A tyrosine, with its broad aromatic ring, stands out on one helix of the target, an antibiotic biosynthesis monooxygenase from Alphaproteobacteria. A helical minibinder of 83 residues lies across this helix and the neighboring loop and strand. All structures and outcomes here are computed, and none has been tested in the laboratory.

Target sequence: MKKVTNLAFIRAQAGRSAELGERLRRLAARSRREPGCRSYDLHRADDDADLWMLYETWHSAADRQAHYASAHLRAFIAEAPFLVEGPLDLRGFTPSLPLDRVRGRRLLSGLAARH

Starting binder: MRSEEELEEIKEEIFKVVKKSLRDIYLALRPFLNEDEWRDLLYEVMEKMMKRFAEEYGLSDEILEELMKEFDKEIWKEIEEEE

Computed backbone of the complex, before any changes:
Amino acid sequence: MKKVTNLAFIRAQAGRSAELGERLRRLAARSRREPGCRSYDLHRADDDADLWMLYETWHSAADRQAHYASAHLRAFIAEAPFLVEGPLDLRGFTPSLPLDRVRGRRLLSGLAARH
Amino acid sequence: MRSEEELEEIKEEIFKVVKKSLRDIYLALRPFLNEDEWRDLLYEVMEKMMKRFAEEYGLSDEILEELMKEFDKEIWKEIEEEE
Repeated sequence: MKKVTNLAFIRAQAGRSAELGERLRRLAARSRREPGCRSYDLHRADDDADLWMLYETWHSAADRQAHYASAHLRAFIAEAPFLVEGPLDLRGFTPSLPLDRVRGRRLLSGLAARH
Repeated sequence: MRSEEELEEIKEEIFKVVKKSLRDIYLALRPFLNEDEWRDLLYEVMEKMMKRFAEEYGLSDEILEELMKEFDKEIWKEIEEEE
């Protein structure tokens, strides 16, 4: 099963960033309890107090699909017109080969040779 | 008391805002949902938005019901059309 990643960039309406953050924290807490959720992390941009980001990882594309049918996501989407400025920016990603595993094998091999 | 002309202006503004919001949500989420899931989600959002606007404008439940019926009849096709 291939895990998948979502990034969501969400801009608060003027004066609504604290309220948006509260709703996003509730969304994240509920989403983490979904069986298919590996992570659901909320961030705020360092240089823009109105810009929020969700970093989500799911065990599979089917698990991500189930998230979009969940009651807690739908509740957030129904509030979004009153909190969010402009459209939601949602992007899906599939993992690439990790470079760390290749480098780790070579390093261990080199260390063993020195003894 | 609002005149019929003032009420019509309010309805047009509500429809404009609700239609735009539903279109934006549709475009953002369409890669992730099938048609039945789309219709259910957008209806729920429309219903919540209409109720909130009715409260903000002080509209009666009867007028709210009329707004939702008019929206169902005329607007849904426009939201699903691609530009």

Each round makes one or more swaps in the running best, initially the starting binder, and compares the result with it. Swaps are always in the binder.

In the binder's first helix, F32 rests against target R64 and the tyrosine, Y68, with a backbone hydrogen bond to Q65. Binder L33, in the following loop, also touches Y68. What does F32Q/L33N do?

Prediction: The pair comes out behind. Q32 keeps only target Y68, and N33 merely grazes Q65, Y68 and A69. Small polar amides probably cover the tyrosine less well than a ring and a leucine.

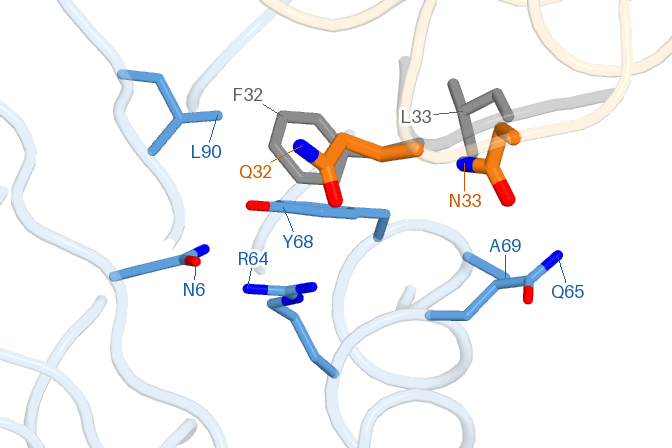
F32Q/L33N near target R64, Q65 and Y68, with old side chains gray, new ones orange and target residues blue. Each close-up shows one of several predicted models, with close polar atoms joined by dashes; the discussion ignores those that don't recur across predictions.

R52, in the binder's second helix, lies against target F82 and near the like charge of target R16. How does R52K compare?

Prediction: It scores about level and is not kept. K52 still touches target F82 and is no longer close to R16. Either long, positive side chain seems adequate.

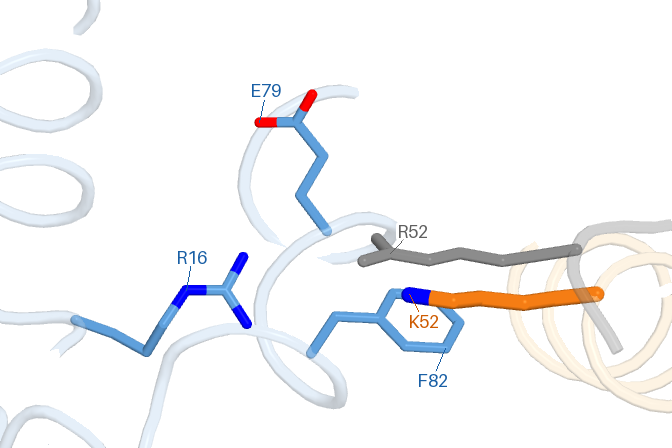
R52K with target R16, E79 and F82.

Binder S21, in the first helix, touches target P81, while binder M49, in the second, covers P81 and F82. What follows from S21D/M49W?

Prediction: This variant scores below the running best. D21 stays on target P81, and W49 adds I77 and A78, with a hydrogen bond to the A78 backbone. Binder F32 gains target G92, while binder A28 loses target L88. The added contacts do not explain the decline, though a charge beside the nonpolar proline may be costly.

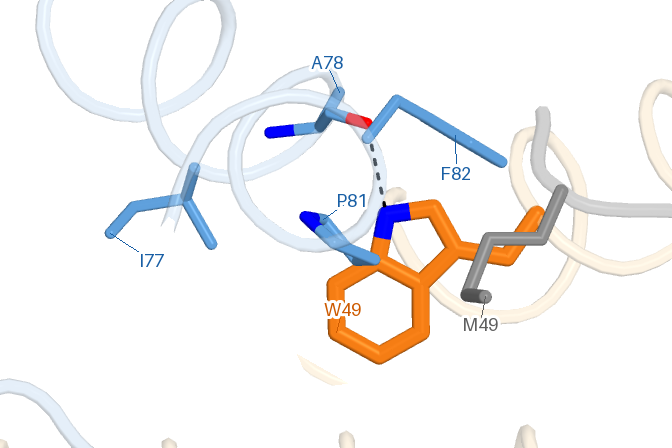
M49W with target I77, A78, P81 and F82.

Binder I25, in the first helix, meets target I77. How does I25F/M49Y fare, with aromatic rings replacing both it and the methionine on target P81 and F82?

Prediction: It falls far behind. F25 reaches target I77, A80 and L88, and Y49 touches I77, A78 and P81, hydrogen bonding to the I77 backbone. Yet binder L29 and V45 lose target I77 and A78, respectively. The rings may crowd their neighbors off this patch.

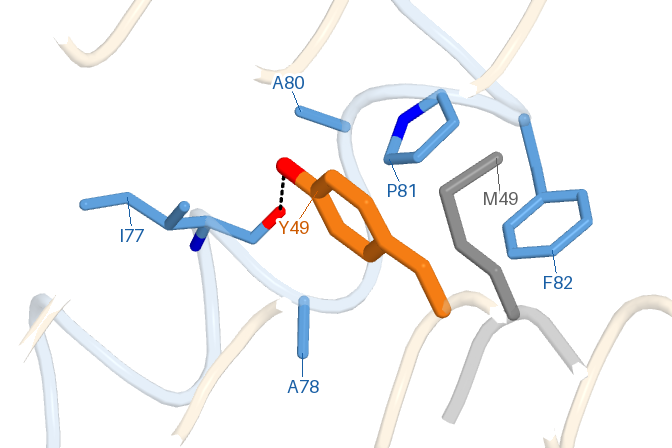
M49Y with target I77, A78, A80, P81 and F82.

A28, in the binder's first helix, faces target L88 and L90. What happens with A28L?

Prediction: Leucine scores below alanine. It touches the same target leucines, but binder L29 loses target I77 and L90. The larger side chain probably props the helix away from the surface.

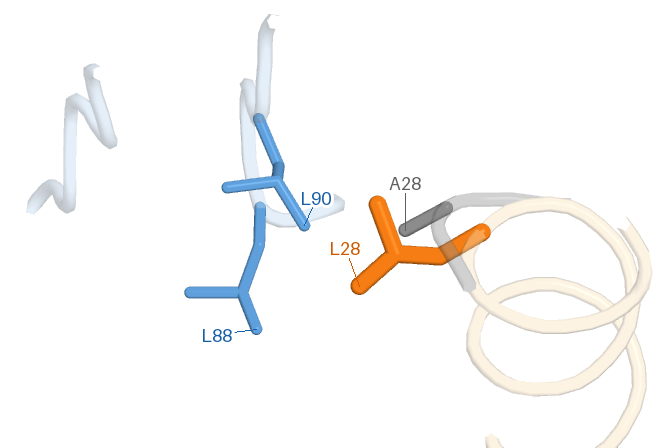
A28L with target L88 and L90.

The next round changes that alanine along with the binder arginine on target F82. Where does A28I/R52M land?

Prediction: It lands behind the running best. I28 keeps target L88 and L90, and M52 spreads over A78, E79 and F82. Binder L29 loses the same partners as with A28L, and binder S21 leaves target P81. This again suggests too much bulk at 28, although the swaps cannot be separated.

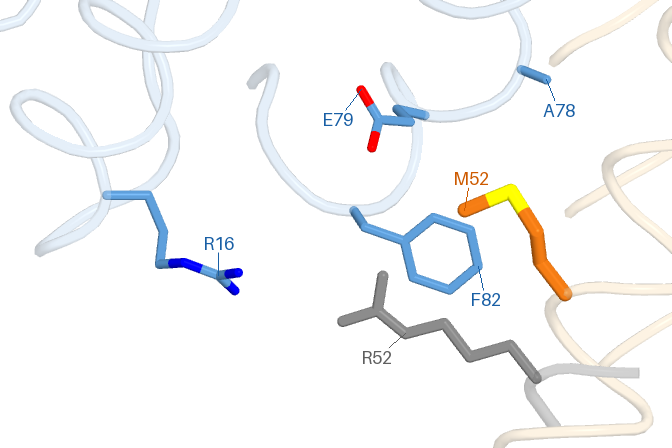
R52M with target R16, A78, E79 and F82.

What about F32L/R52M, which replaces the binder's ring on target R64 and Y68 and its arginine on F82?

Prediction: These swaps also come out behind. L32 retains only target Y68, and M52 stays on F82. Binder L29 and L41 lose target I77, and binder M49 loses F82. Leucine may lack the ring's reach, but the methionine could share responsibility.

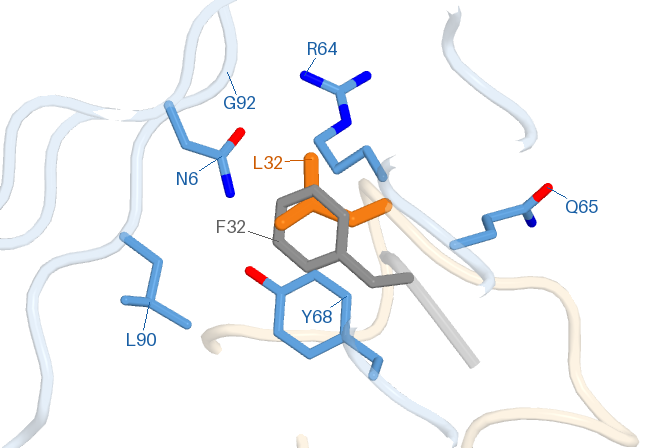
F32L with target N6, R64, Q65, Y68, L90 and G92.

Binder F32 and M49 sit on separate patches, around target Y68 and P81. What is the effect of F32Q/M49K?

Prediction: The variant scores far below the running best. It has no reliable modelled placement, so its contacts cannot be read. Putting polar groups on both patches plausibly removes too much hydrophobic contact.

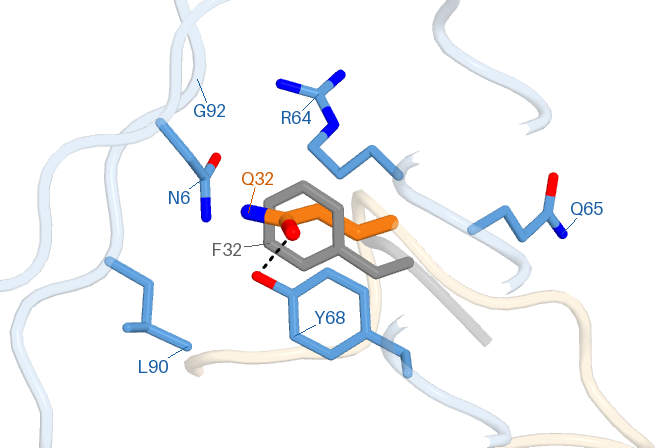
F32Q with target N6, R64, Q65, Y68, L90 and G92.

L41, in the binder's second helix, leans on target R74 and I77. How does L41S turn out?

Prediction: Serine comes out ahead, and L41S joins the running best. S41 only brushes target R74, but binder F32 now reaches target N6, L90 and G92. Binder L29 gives up target L90, and binder M49 gives up F82. Removing bulk may let the binder settle with its ring closer to the target's strands.

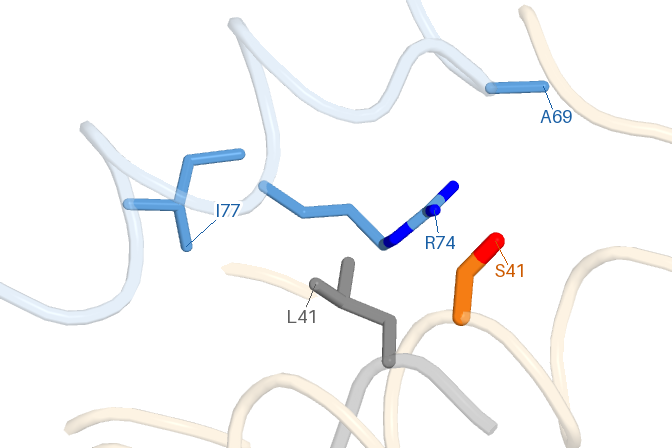
L41S with target A69, R74 and I77.

Binder S21 is a small residue against target P81. What does S21F bring?

Prediction: It scores below the running best. F21 adds target A80, but binder V45 loses target R74, binder M49 loses A78, and binder R52 loses a salt bridge to target E79. The ring seems to gain contact locally at the second helix's expense.

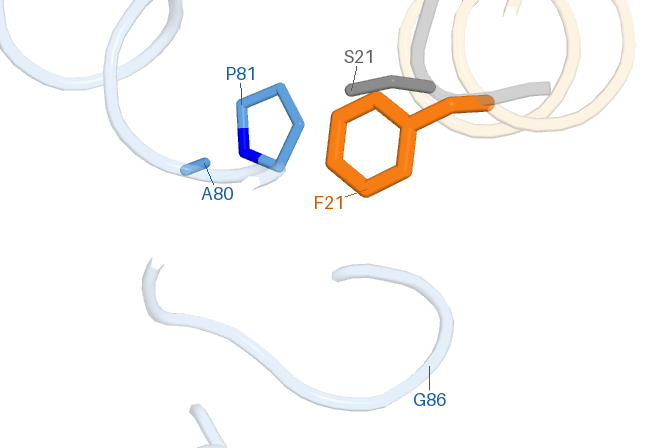
S21F with target A80, P81 and G86.

E56, in the binder's second helix, touches target F82. Does E56V make a difference?

Prediction: The designs are roughly tied, and E56 stays. V56 hardly reaches target F82, while binder E37 gains a hydrogen bond to target Q65. This edge position appears to contribute little.

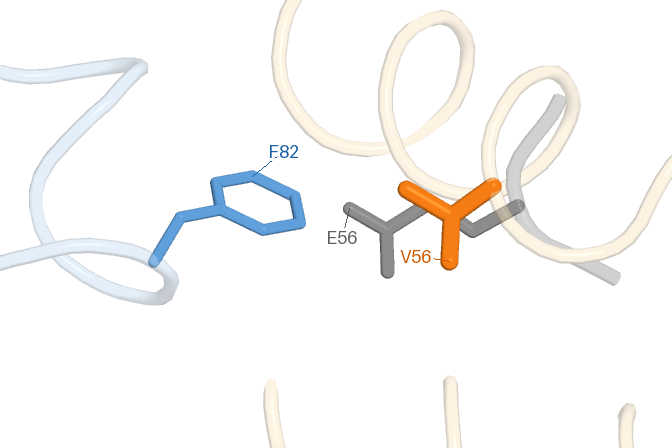
E56V with target F82.

D24, in the binder's first helix, rests on target P87. E44, in the second, forms a salt bridge with target R74. How does D24W/E44D perform?

Prediction: The pair scores above the running best, and both swaps are carried forward. W24 lies across target G86 and P87, D44 preserves the salt bridge, and binder E37 hydrogen bonds to target Q65. A flat indole suits a glycine and proline surface, making tryptophan a plausible contributor, but neither swap is tested alone.

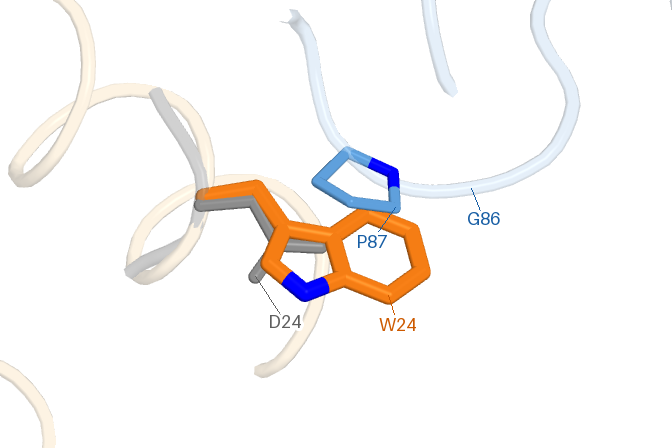
D24W with target G86 and P87.

Binder A28 now only skims target L88 and L90. What comes of A28Q?

Prediction: Glutamine comes out far behind, and the binder has no dependable modelled position. Leucine, isoleucine and glutamine are all larger than alanine, which suggests limited room. A polar amide facing leucines probably adds to the cost.

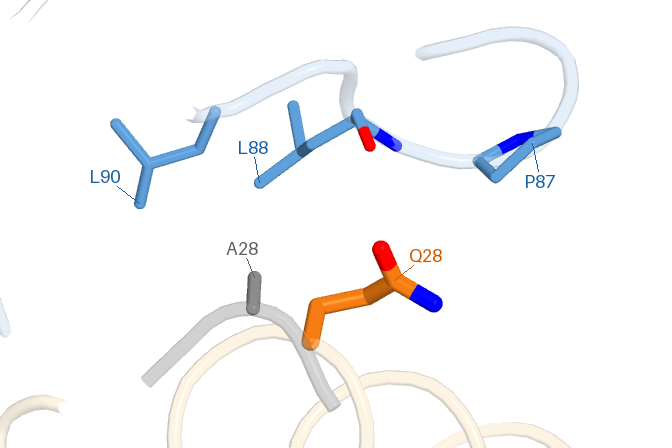
A28Q with target P87, L88 and L90.

N34, in the binder's loop, grazes target Q65, and E37, in its second helix, hydrogen bonds to the same residue. What is the result of N34S/E37Q?

Prediction: It comes out ahead and becomes the running best. S34 and Q37 keep much the same contacts, since an amide can hydrogen bond to glutamine without carrying a charge. Farther away, binder W24 gains target E85 and a hydrogen bond between its backbone and that of L88, and binder Y26 meets target I77. The binder may be seated better, though which swap does this is unclear.

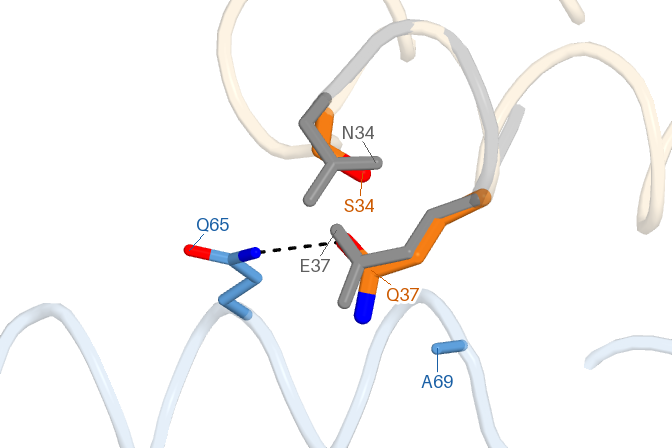
N34S/E37Q with target Q65 and A69.

Binder S34 has only slight contact with target Q65. Does S34T change anything?

Prediction: Threonine scores about even, so serine remains. T34 is just as lightly engaged, and its extra methyl group apparently finds little to touch.

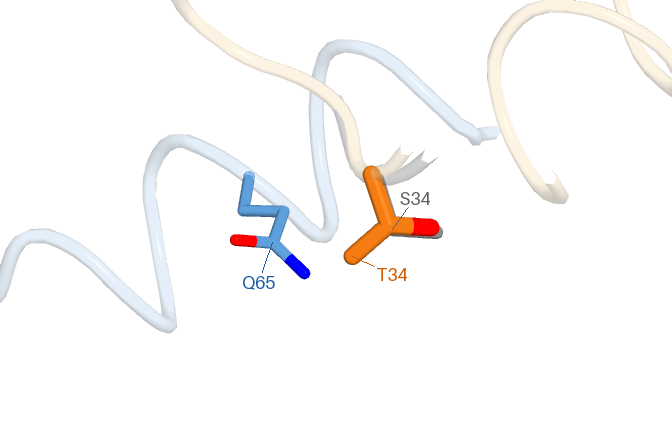
S34T with target Q65.

Binder I25 sits on target I77, while D36, in the binder's second helix, has no lasting target contact. How does I25T/D36E compare?

Prediction: It finishes about level and is set aside. T25 touches target I77 and L88, binder L29 regains target I77 and L90, and E36 still has no steady partner. Threonine's compact, branched shape seems an acceptable substitute.

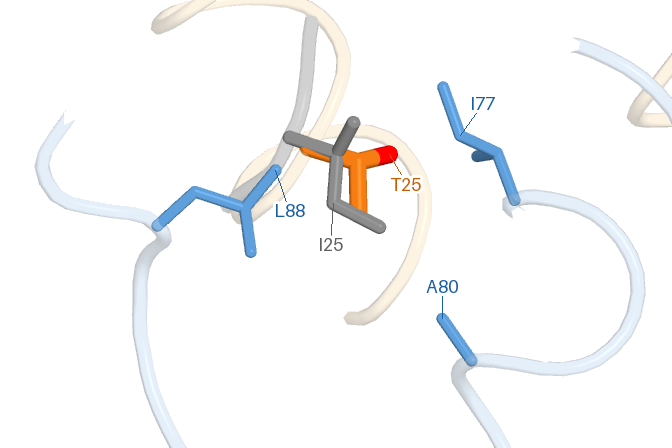
I25T with target I77, A80 and L88.

Binder S41 brushes target R74, and binder M49 now spans target I77, A78 and P81. What happens under S41A/M49A?

Prediction: The variant scores far below the running best. A41 still brushes target R74, but A49 touches only F82. Binder W24 loses target E85 and its backbone bond to L88, and binder Y26 leaves I77. Losing methionine's broad coverage is the likelier cause, though the serine's hydroxyl could matter too.

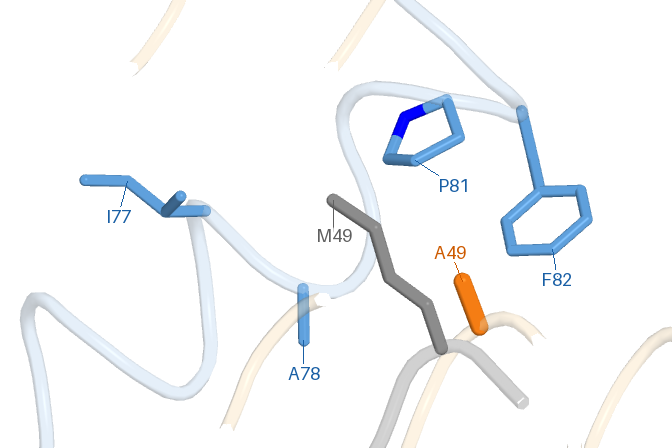
M49A with target I77, A78, P81 and F82.

Binder L33 covers target Y68 and A69, and K48, in the binder's second helix, lies along target A78. Where does L33K/K48G stand?

Prediction: It comes out far behind, with no trustworthy placement on the target. Lysine brings charge to a largely nonpolar contact, while glycine removes a side chain and tends to weaken a helix. Either could be responsible.

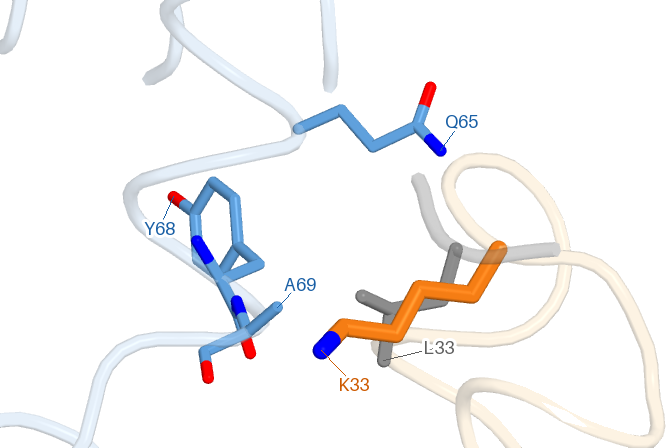
L33K, with the variant overlaid on the earlier design's pose, beside target Q65, Y68 and A69.

V45, in the binder's second helix, nestles against target R74, I77 and A78, and binder K48 shares A78. What does V45I/K48S yield?

Prediction: It scores below the running best. I45 keeps valine's partners, but S48 scarcely reaches target A78. Binder S21 leaves target P81, and binder W24 loses target E85 and its backbone bond to L88. Extra bulk at 45 or lost reach at 48 may shift the binder.

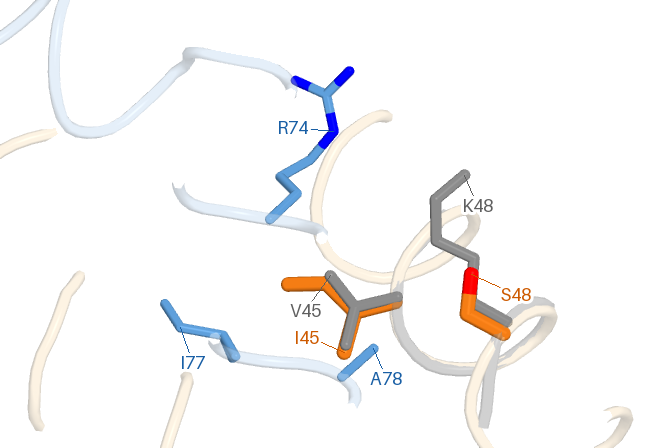
V45I/K48S with target R74, I77 and A78.

The best design overall carries D24W/N34S/E37Q/L41S/E44D. It comes out far ahead of the start in the prediction, with a confidently modelled interface.

Final binder: MRSEEELEEIKEEIFKVVKKSLRWIYLALRPFLSEDQWRDSLYDVMEKMMKRFAEEYGLSDEILEELMKEFDKEIWKEIEEEE

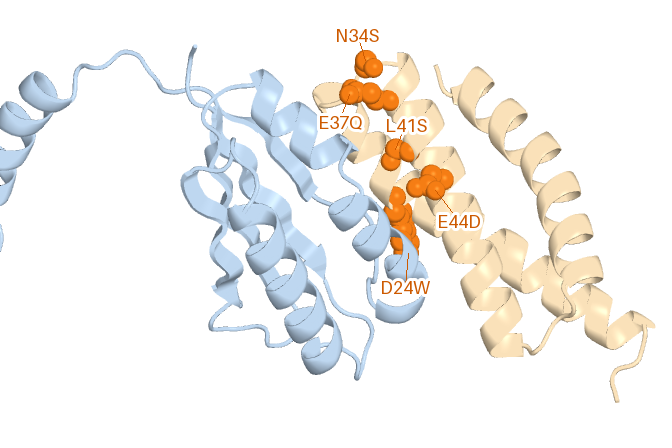
The final complex, with the target pale blue, the binder pale orange and side chains that differ from the start as orange spheres.

For this target, the predictions favor hydrophobic coverage of two patches. Around target Y68, binder F32 supplies a ring that also reaches N6, R64, L90 and G92, supported by binder L29 and L33. Along target I77, A78, P81 and F82, binder V45 and the flexible M49 fit among I25, Y26, F53 and the long side chains of K48 and R52. At the edges, the favored design lays W24 over the target's E85 to P87 loop, hydrogen bonds Q37 to target Q65, and pairs the negative D44 with target R74.

The predictions also favor small residues at binder positions 21, 28 and 41, and tolerate the modest changes seen at 34 and 56, R52K, and I25T/D36E. They argue against enlarging 28 or putting a ring at 21. They also discourage replacing F32, M49 or K48, or making 33 polar, although that evidence comes entirely from combined swaps.